Student: The target is a YbhB/YbcL family Raf kinase inhibitor-like protein: MRRLVLVSAGLLSVLVAQGAEMDLNSQAFRPGGMIPAKYTCDGADISPPLTLPDPPAGTKSFALIMDDPDAPVGTWVHWVIWNIPATTRALEENIPKTASLPNGARQGTNDFKRIGYGGPCPPSGTHRYFFKLYALDTTLNLPPETTKSVLEDTMRGHILVQADLIGKYTR

The starting binder is a nanobody, numbered sequentially rather than by an antibody scheme: QVQLQESGGGLVQPGGSLRLSCAASGSTSGIYIMGWYRQAPGKQRELVAAISIDGRTGYADSVKGRFTISRDNAKNTVYLQMNSLKPEDTAVYYCTAFDPLLRKNYWGQGTQVTVSS

A model of the two together, with the target as the first chain:
């Protein structure tokens, strides 16, 4: 006699795939939320605080690129930083706008032609700002005039994991 | 300070053409991007087209293939050639300029474009 009723319980596995995923957060805004004016050209124009995750095993450094794909002539680069020590768990607000930082991290040239962070400054409307964090299996030897494209080319083959945080700003 | 002066707006029939011009004067040496935004009554201001000093361009999807932006860097002037105009192109068109070192956005006073039969 047959029977079976399979009730597969779909345990919907909420497999929250935690471990291997990196999350980048800020205390200043929620993911997808508005970046406060303090961190923009309408305020103090300083970098926001960032909470960095525990990286995967084998991570030697972090890099971060902040850019705006919604800018009038295409993607606009706001921040380029690399060699953040792998033990780093927070970047405090107002990172100095210098090529070398006390923790050994380095900053490159943004599309405002300045070193370090340049905040949101859209001419009008709402733009999305992507904070892209990379866990790298190496440190990088790059000069202070390094741009986003140079950093990306140099990271190729060294990226273990990437995490994105998106903020918005309206003018 | 930078001042922007638009010209070339007006009334035109559907399917017609207009050419907008915008000249920048004053402290113009740092201007990197010039462009056009538009605002129809009751709507948000929206990007139309922009051009960098080295010739990179961006267009709103609604105008691609119909509008062409160009600039004359020696005259600090940007142009918008608007072809195949539609009633939905009716708006005030604002010239803009951006100086990345100063982090300053400059705006013209606007020129009316009306597309109506």
């Amino acid at each position: 006699m047959r029977r079976l009723v399979l009730v597969s319980a779909g345990l919907l596995s909420v497999l929250v795939a935690q471990g291997a995923e990196m999350d980048l957060n800020s205390q200043a805004f929620r993911p997808g939320g508005m970046i406060p004016a303090k961190y923009t050209c309408d305020g103090a124009d300083i970098s926001p605080p960032l909470t960095l995750p525990d990286p995967p095993a084998g991570t030697k450094s972090f890099a971060l690129i902040m850019d705006d794909p919604d800018a009038p002539v295409g993607t606009w680069v706001h921040w380029v930083i690399w060699n953040i020590p792998a033990t780093t768990r927070a970047l405090e607000e107002n990172i100095p706008k210098t090529a070398s930082l006390p923790n050994g991290a380095r900053q490159g040239t943004n599309d405002f032609k300045r070193i370090g962070y340049g905040g949101p400054c859209p001419p009008s409307g709402t733009h999305r700002y992507f904070f892209k964090l990379y866990a790298l299996d190496t440190t990088l030897n790059l000069p202070p005039e390094t741009t986003k494209s140079v950093l990306e080319d140099t990271m190729r083959g060294h990226i273990l994991v990437q995490a994105d945080l998106i903020g918005k700003y309206t003018r | 300070q930078v001042q922007l002066q638009e010209s070339g707006g007006g009334l035109v029939q559907p399917g017609g053409s207009l050419r907008l011009s915008c000249a920048a004067s004053g402290s113009t040496s740092g201007i990197y991007i010039m462009g056009w935004y538009r605002q129809a009554p009751g709507k948000q201001r929206e990007l139309v087209a922009a051009i960098s000093i080295d010739g990179r361009t961006g267009y709103a999807d609604s105008v691609k293939g119909r509008f062409t932006i160009s600039r004359d860097n020696a005259k600090n002037t940007v142009y918008l050639q608007m072809n195949s105009l539609k009633p939905e192109d009716t708006a005030v068109y604002y010239c803009t300029a951006f100086d990345p070192l100063l982090r300053k956005n400059y705006w013209g006073q606007g020129t009316q474009v009306t597309v109506s039969s």

Where does it sit?

Tutor: On a site made mostly of loops, with target W76 on a strand. The nanobody's CDR1 meets target V73 and W76, its CDR3 reaches target W76, F112, D45 and C121, and its framework rests against target P72, P123 and S124. Every structure and binding outcome here is computed, not measured. The starting design is our first baseline.

Student: What does Y32F+I33L+N105L do?

Tutor: It ranks far worse. In CDR1, F32 keeps target W76, but L33 trades that ring for target P72. In CDR3, L105 still meets target P123, while framework Y37 loses target S124 and W107 loses both P123 and S124. The interface seems to loosen, though no single substitution can be blamed.

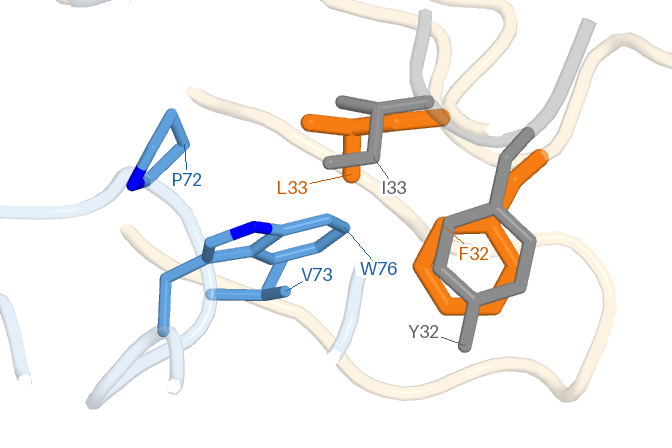
I33L and Y32F beside target P72, V73 and W76, with old side chains gray, new ones orange and target residues blue. The close-ups each come from a single predicted structure, whose polar contacts are dashed; the discussion ignores those that don't recur across predictions.

Student: And I51W+T57S+R103D?

Tutor: This variant ranks worse. CDR2 positions 51 and 57 only graze the target before and after. In CDR3, R103 lies against target C41, F112, G118 and C121, forms a salt bridge with D45 and hydrogen-bonds to the G119 backbone. Aspartate keeps only C41 and C121 and puts a negative charge near D45, which plausibly outweighs the contacts gained elsewhere.

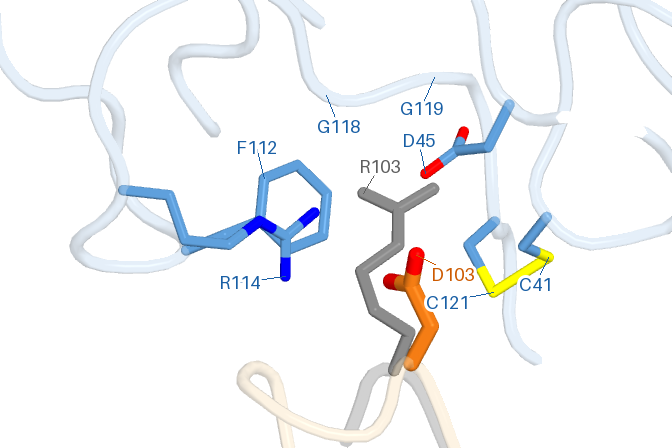
R103D among target C41, D45, F112 and C121.

Student: What about I53L?

Tutor: The ranking is essentially unchanged, so the baseline stays. Neither side chain at this CDR2 position makes a lasting contact with the target.

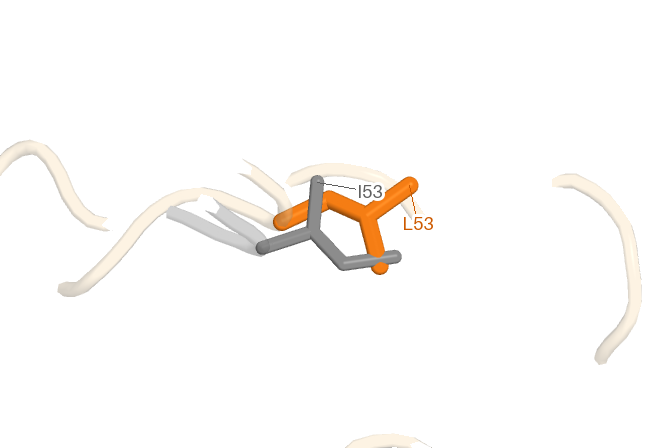
I53L, with no target residue near enough to draw.

Student: How does R103W fare?

Tutor: It is expected to reduce affinity sharply. Tryptophan touches the same target residues and adds R114, but gives up the salt bridge and hydrogen bond. A broad, rigid ring may fit this spot less well than a flexible chain.

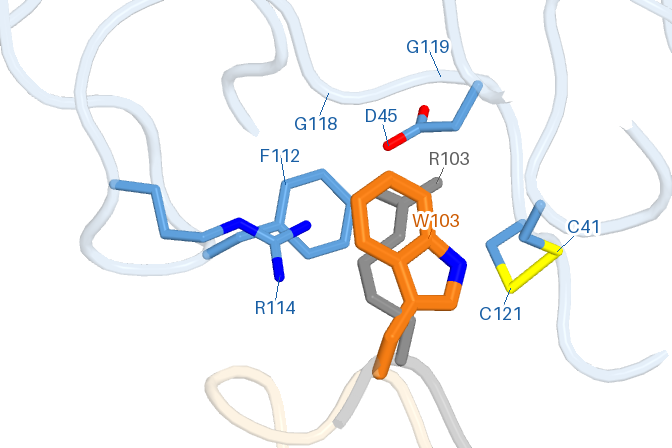
R103W with target D45, F112, R114 and G119.

Student: What happens with Y32N+A50G+F98S?

Tutor: It ranks worse. N32 lets go of target W76, G50 in CDR2 only brushes target P72, and S98 in CDR3 loses target W76 and F112. Nearby CDR3 contacts disappear too. Together, the smaller side chains probably leave too much hydrophobic surface uncovered.

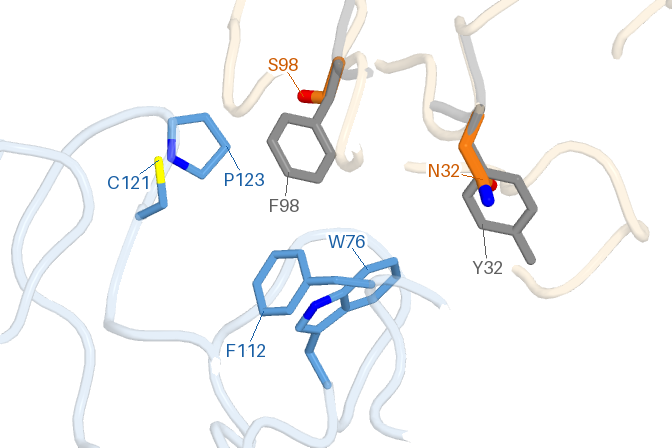
F98S and Y32N near target W76, F112 and P123.

Student: And F98W alone?

Tutor: That ranks worse as well. Tryptophan meets target W76 and F112 just as phenylalanine does, so the contacts don't explain the drop.

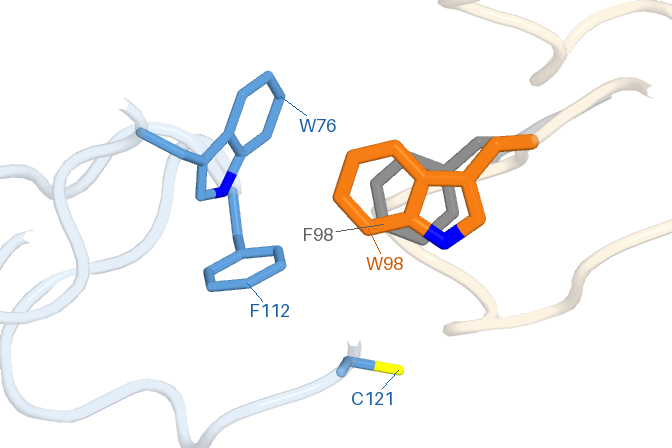
F98W beside target W76, F112 and C121.

Student: What of P100F+L101R+N105L, all in CDR3?

Tutor: Reduced affinity is expected. F100 retains target W76 and F112, and L105 retains target P123, but position 101 loses its backbone hydrogen bond to target R114. Binder F98 shifts from target W76 to C121, and binder R103 leaves target F112. A new salt bridge from binder R56 to target D111 apparently doesn't compensate.

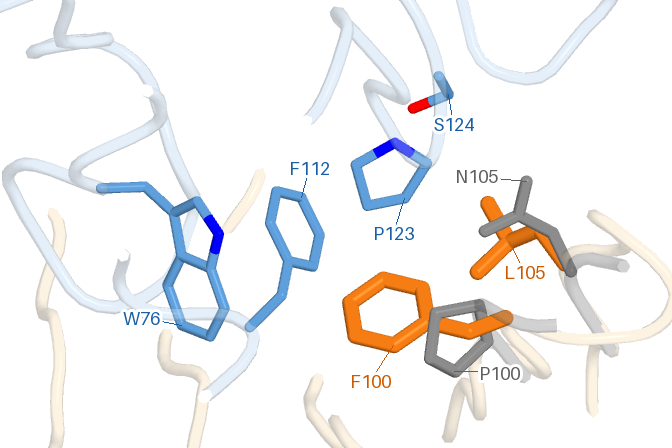
P100F and N105L near target W76, F112 and P123, with the old binder laid onto the new pose.

Student: How about F98N?

Tutor: It ranks worse. Asparagine holds no stable contact where phenylalanine lies against target W76 and F112. A small polar group is presumably a poor partner for those aromatic rings.

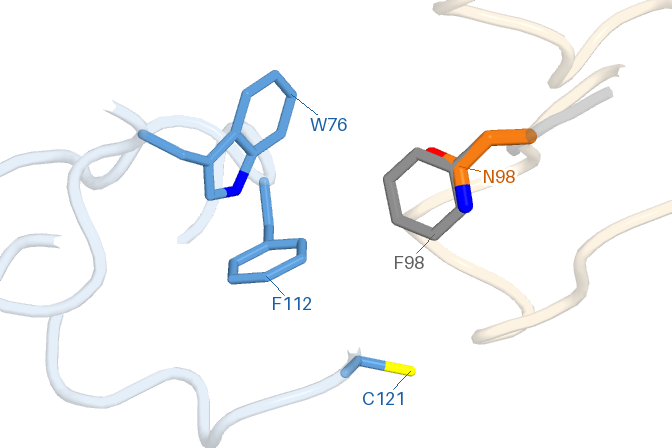
F98N with target W76, F112 and C121.

Student: What does G58I do?

Tutor: It ranks far worse. This CDR2 glycine skims target P72 and V73, and with isoleucine the complex has no reliable predicted arrangement. A branched side chain may crowd that loop, but there are no dependable contacts to check.

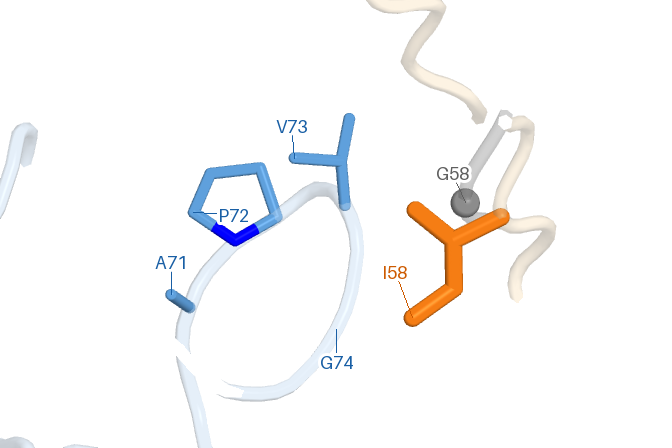
G58I beside target A71, P72, V73 and G74.

Student: And R103M?

Tutor: This one ranks better and becomes the baseline. Methionine nestles against target C41, D45, F112, R114 and C121, although arginine's salt bridge and hydrogen bond are gone, as is binder L101's bond to target R114. The salt bridge is therefore dispensable. Given the results with aspartate and tryptophan, the spot seems to prefer a slim, flexible, uncharged chain.

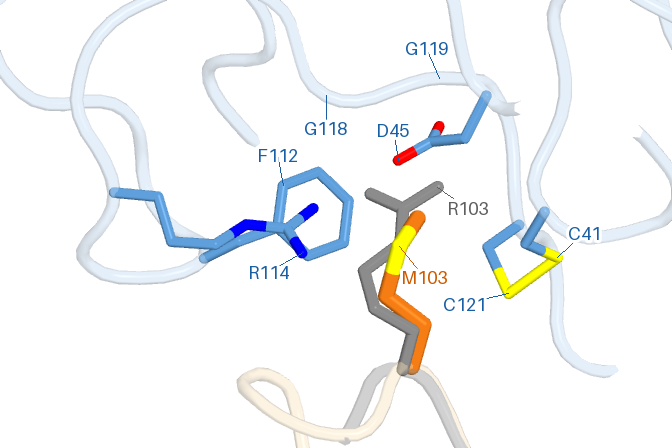
R103M among target C41, D45, F112, R114 and C121.

Student: With M103 in place, what does F98I do?

Tutor: A large reduction in affinity is expected. Isoleucine leaves target W76 and F112 for P123, and although binder L101 regains its hydrogen bond, that isn't enough. Hydrophobicity alone seems insufficient here; the ring's shape and reach probably matter.

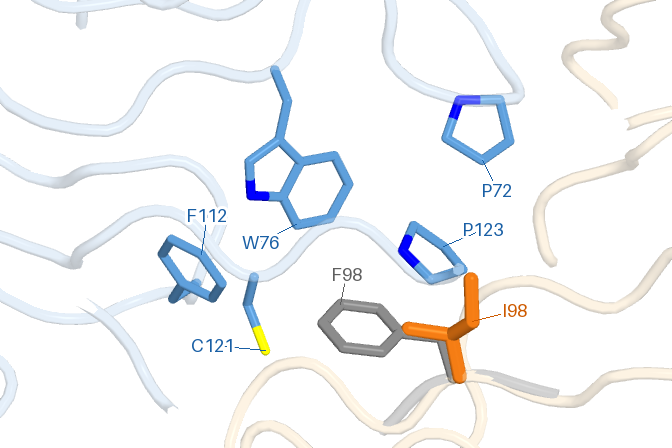
F98I near target W76, F112 and P123.

Student: What about Y32F+T57I+P100I?

Tutor: It ranks better, and all three substitutions join the baseline. F32 keeps target W76 and adds K113, I57 still only grazes target V73, and I100 covers target W76 and F112 as proline does. In CDR2, D54 gains a salt bridge to target K113, while R56 gains one to target D111 and leans on W76, which binder F98 releases. Those charge pairs may explain the gain, but no substitution can take the credit alone.

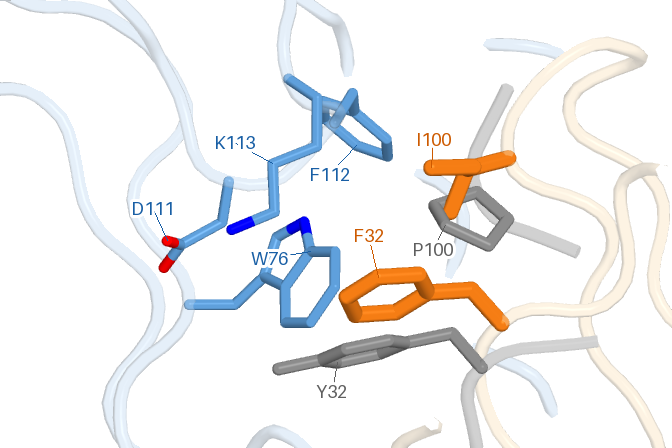
P100I and Y32F with target W76, D111, F112 and K113.

Student: How does F32Y+I57T+G58K compare?

Tutor: It ranks worse. Y32 keeps the same partners, T57 drifts out of contact, and K58 meets target P72 and V73 and hydrogen-bonds to the A71 backbone. However, both CDR2 salt bridges vanish, along with binder R56's contact with target W76. That looks like a poor trade, whether the lysine or the reversions cause it.

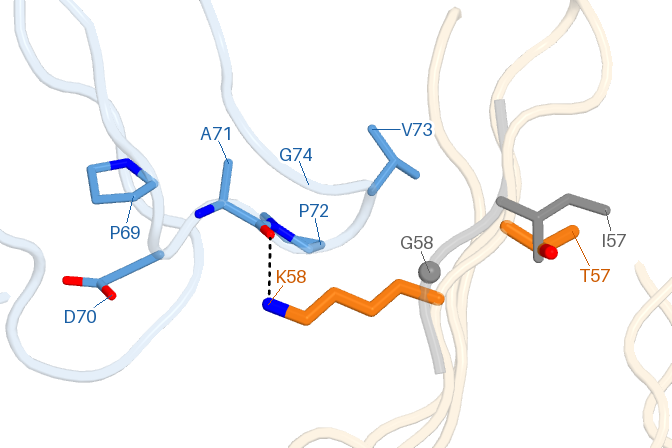
G58K and I57T beside target A71, P72 and V73.

Student: And I33R+R56F+I100N?

Tutor: That ranks far worse, and the binder can't be placed with confidence. In the baseline, I33, R56 and I100 all touch target W76, and R56 pairs with target D111. Making both isoleucines polar while removing that arginine plausibly undermines packing and charge pairing together.

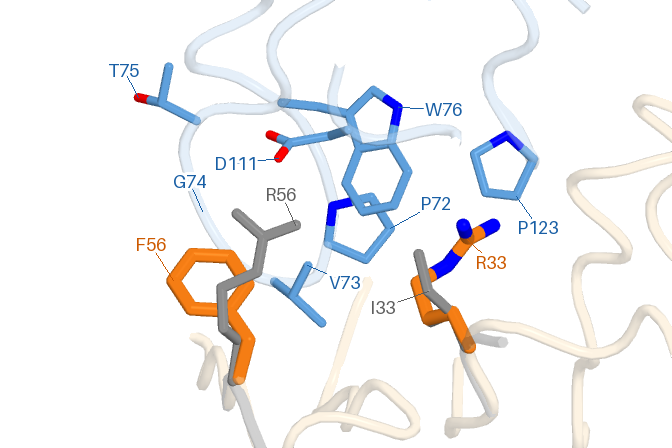
R56F and I33R near target V73, W76 and D111, with the variant laid onto the earlier design's pose.

Student: What does I100E do by itself?

Tutor: It is expected to reduce affinity greatly. Glutamate gives up the packing against target W76 and F112 and merely skirts target D111 through R114, while binder M103 loses target C121. A charged group is probably costly to bury against this aromatic patch.

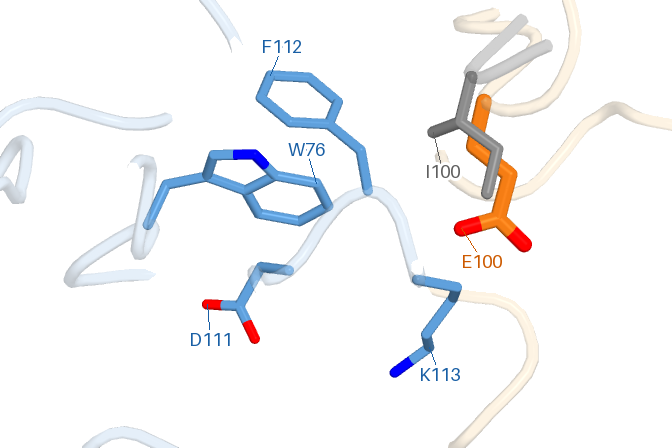
I100E beside target W76, D111, F112 and K113.

Student: How about A50D+R56L+G58S?

Tutor: It ranks far worse, with no trustworthy placement. Aspartate introduces a charge where A50 touches target P72, leucine cannot keep R56's salt bridge to target D111, and serine adds a side chain near target P72 and V73. Any of these could contribute.

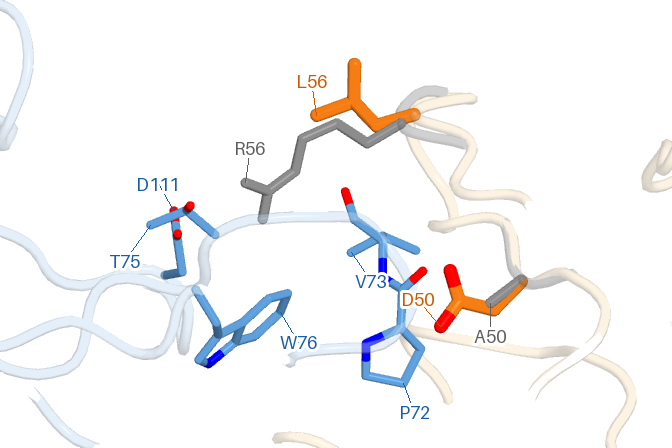
R56L and A50D near target P72, W76 and D111, with the variant laid onto the earlier design's pose.

Student: What happens with S52D+D54E+F98H?

Tutor: The variant ranks worse. Position 52 stays at the fringe of target V73, and E54 preserves the bridge to target K113. H98 moves from target F112 and C121 to P123, binder R56 loses target W76, and binder N105 loses a hydrogen bond to the target's C121 backbone. Histidine is a reasonable suspect given the other results at 98, but its effect isn't isolated.

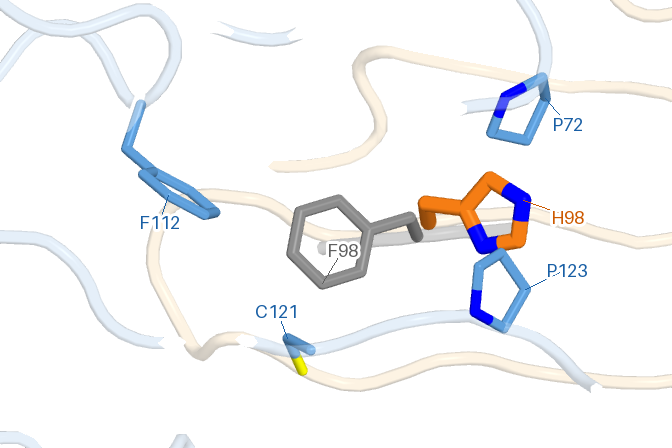
F98H with target F112, C121 and P123.

Student: And N105W?

Tutor: It is expected to enhance affinity and becomes the baseline. Tryptophan keeps the hydrogen bond to the target's C121 backbone and the contact with P123, and extends onto P122, although binder F98 loses target C121. Aromatic rings stack well against prolines, which may be the advantage.

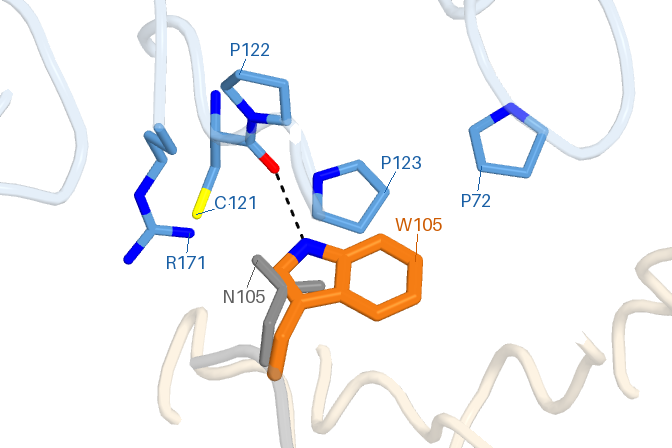
N105W beside target C121, P122 and P123.

Student: Which design is best overall?

Tutor: The one carrying Y32F+T57I+P100I+R103M+N105W. It ranks far better than the start, and its interface is predicted with confidence: QVQLQESGGGLVQPGGSLRLSCAASGSTSGIFIMGWYRQAPGKQRELVAAISIDGRIGYADSVKGRFTISRDNAKNTVYLQMNSLKPEDTAVYYCTAFDILLMKWYWGQGTQVTVSS

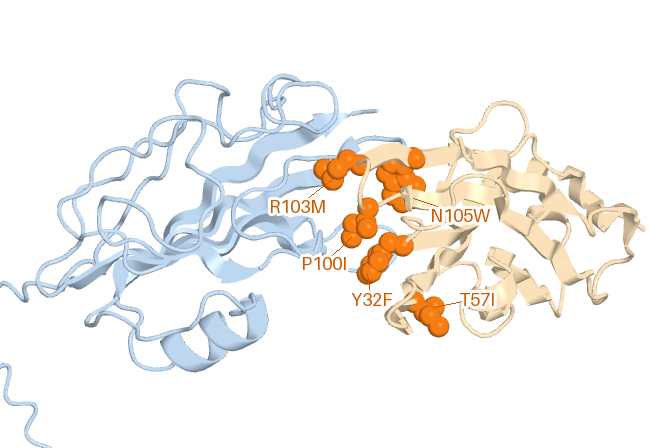
The final complex, with the target pale blue, the binder pale orange and side chains that differ from the start as orange spheres.

Student: So what does this target want from a binder?

Tutor: The predictions favor hydrophobic cover for target W76 and F112, supplied by binder F32, I33, F98 and I100, with phenylalanine preferred over every alternative tried at 98. They favor flexible, uncharged methionine at 103 against target C41, F112 and C121, and tryptophan at 105 over target P122 and P123. Around that core, binder D54 and R56 pair with target K113 and D111, binder L47 and A50 rest on target P72, and binder Y37 and W107 on target P123.

They disfavor glutamate at binder position 100, tryptophan at 103 and isoleucine in place of G58. Less certainly, since the evidence comes from combined substitutions, they also argue against other side chains at 58, a charge at 33 or 50, aspartate at 103 and the loss of R56.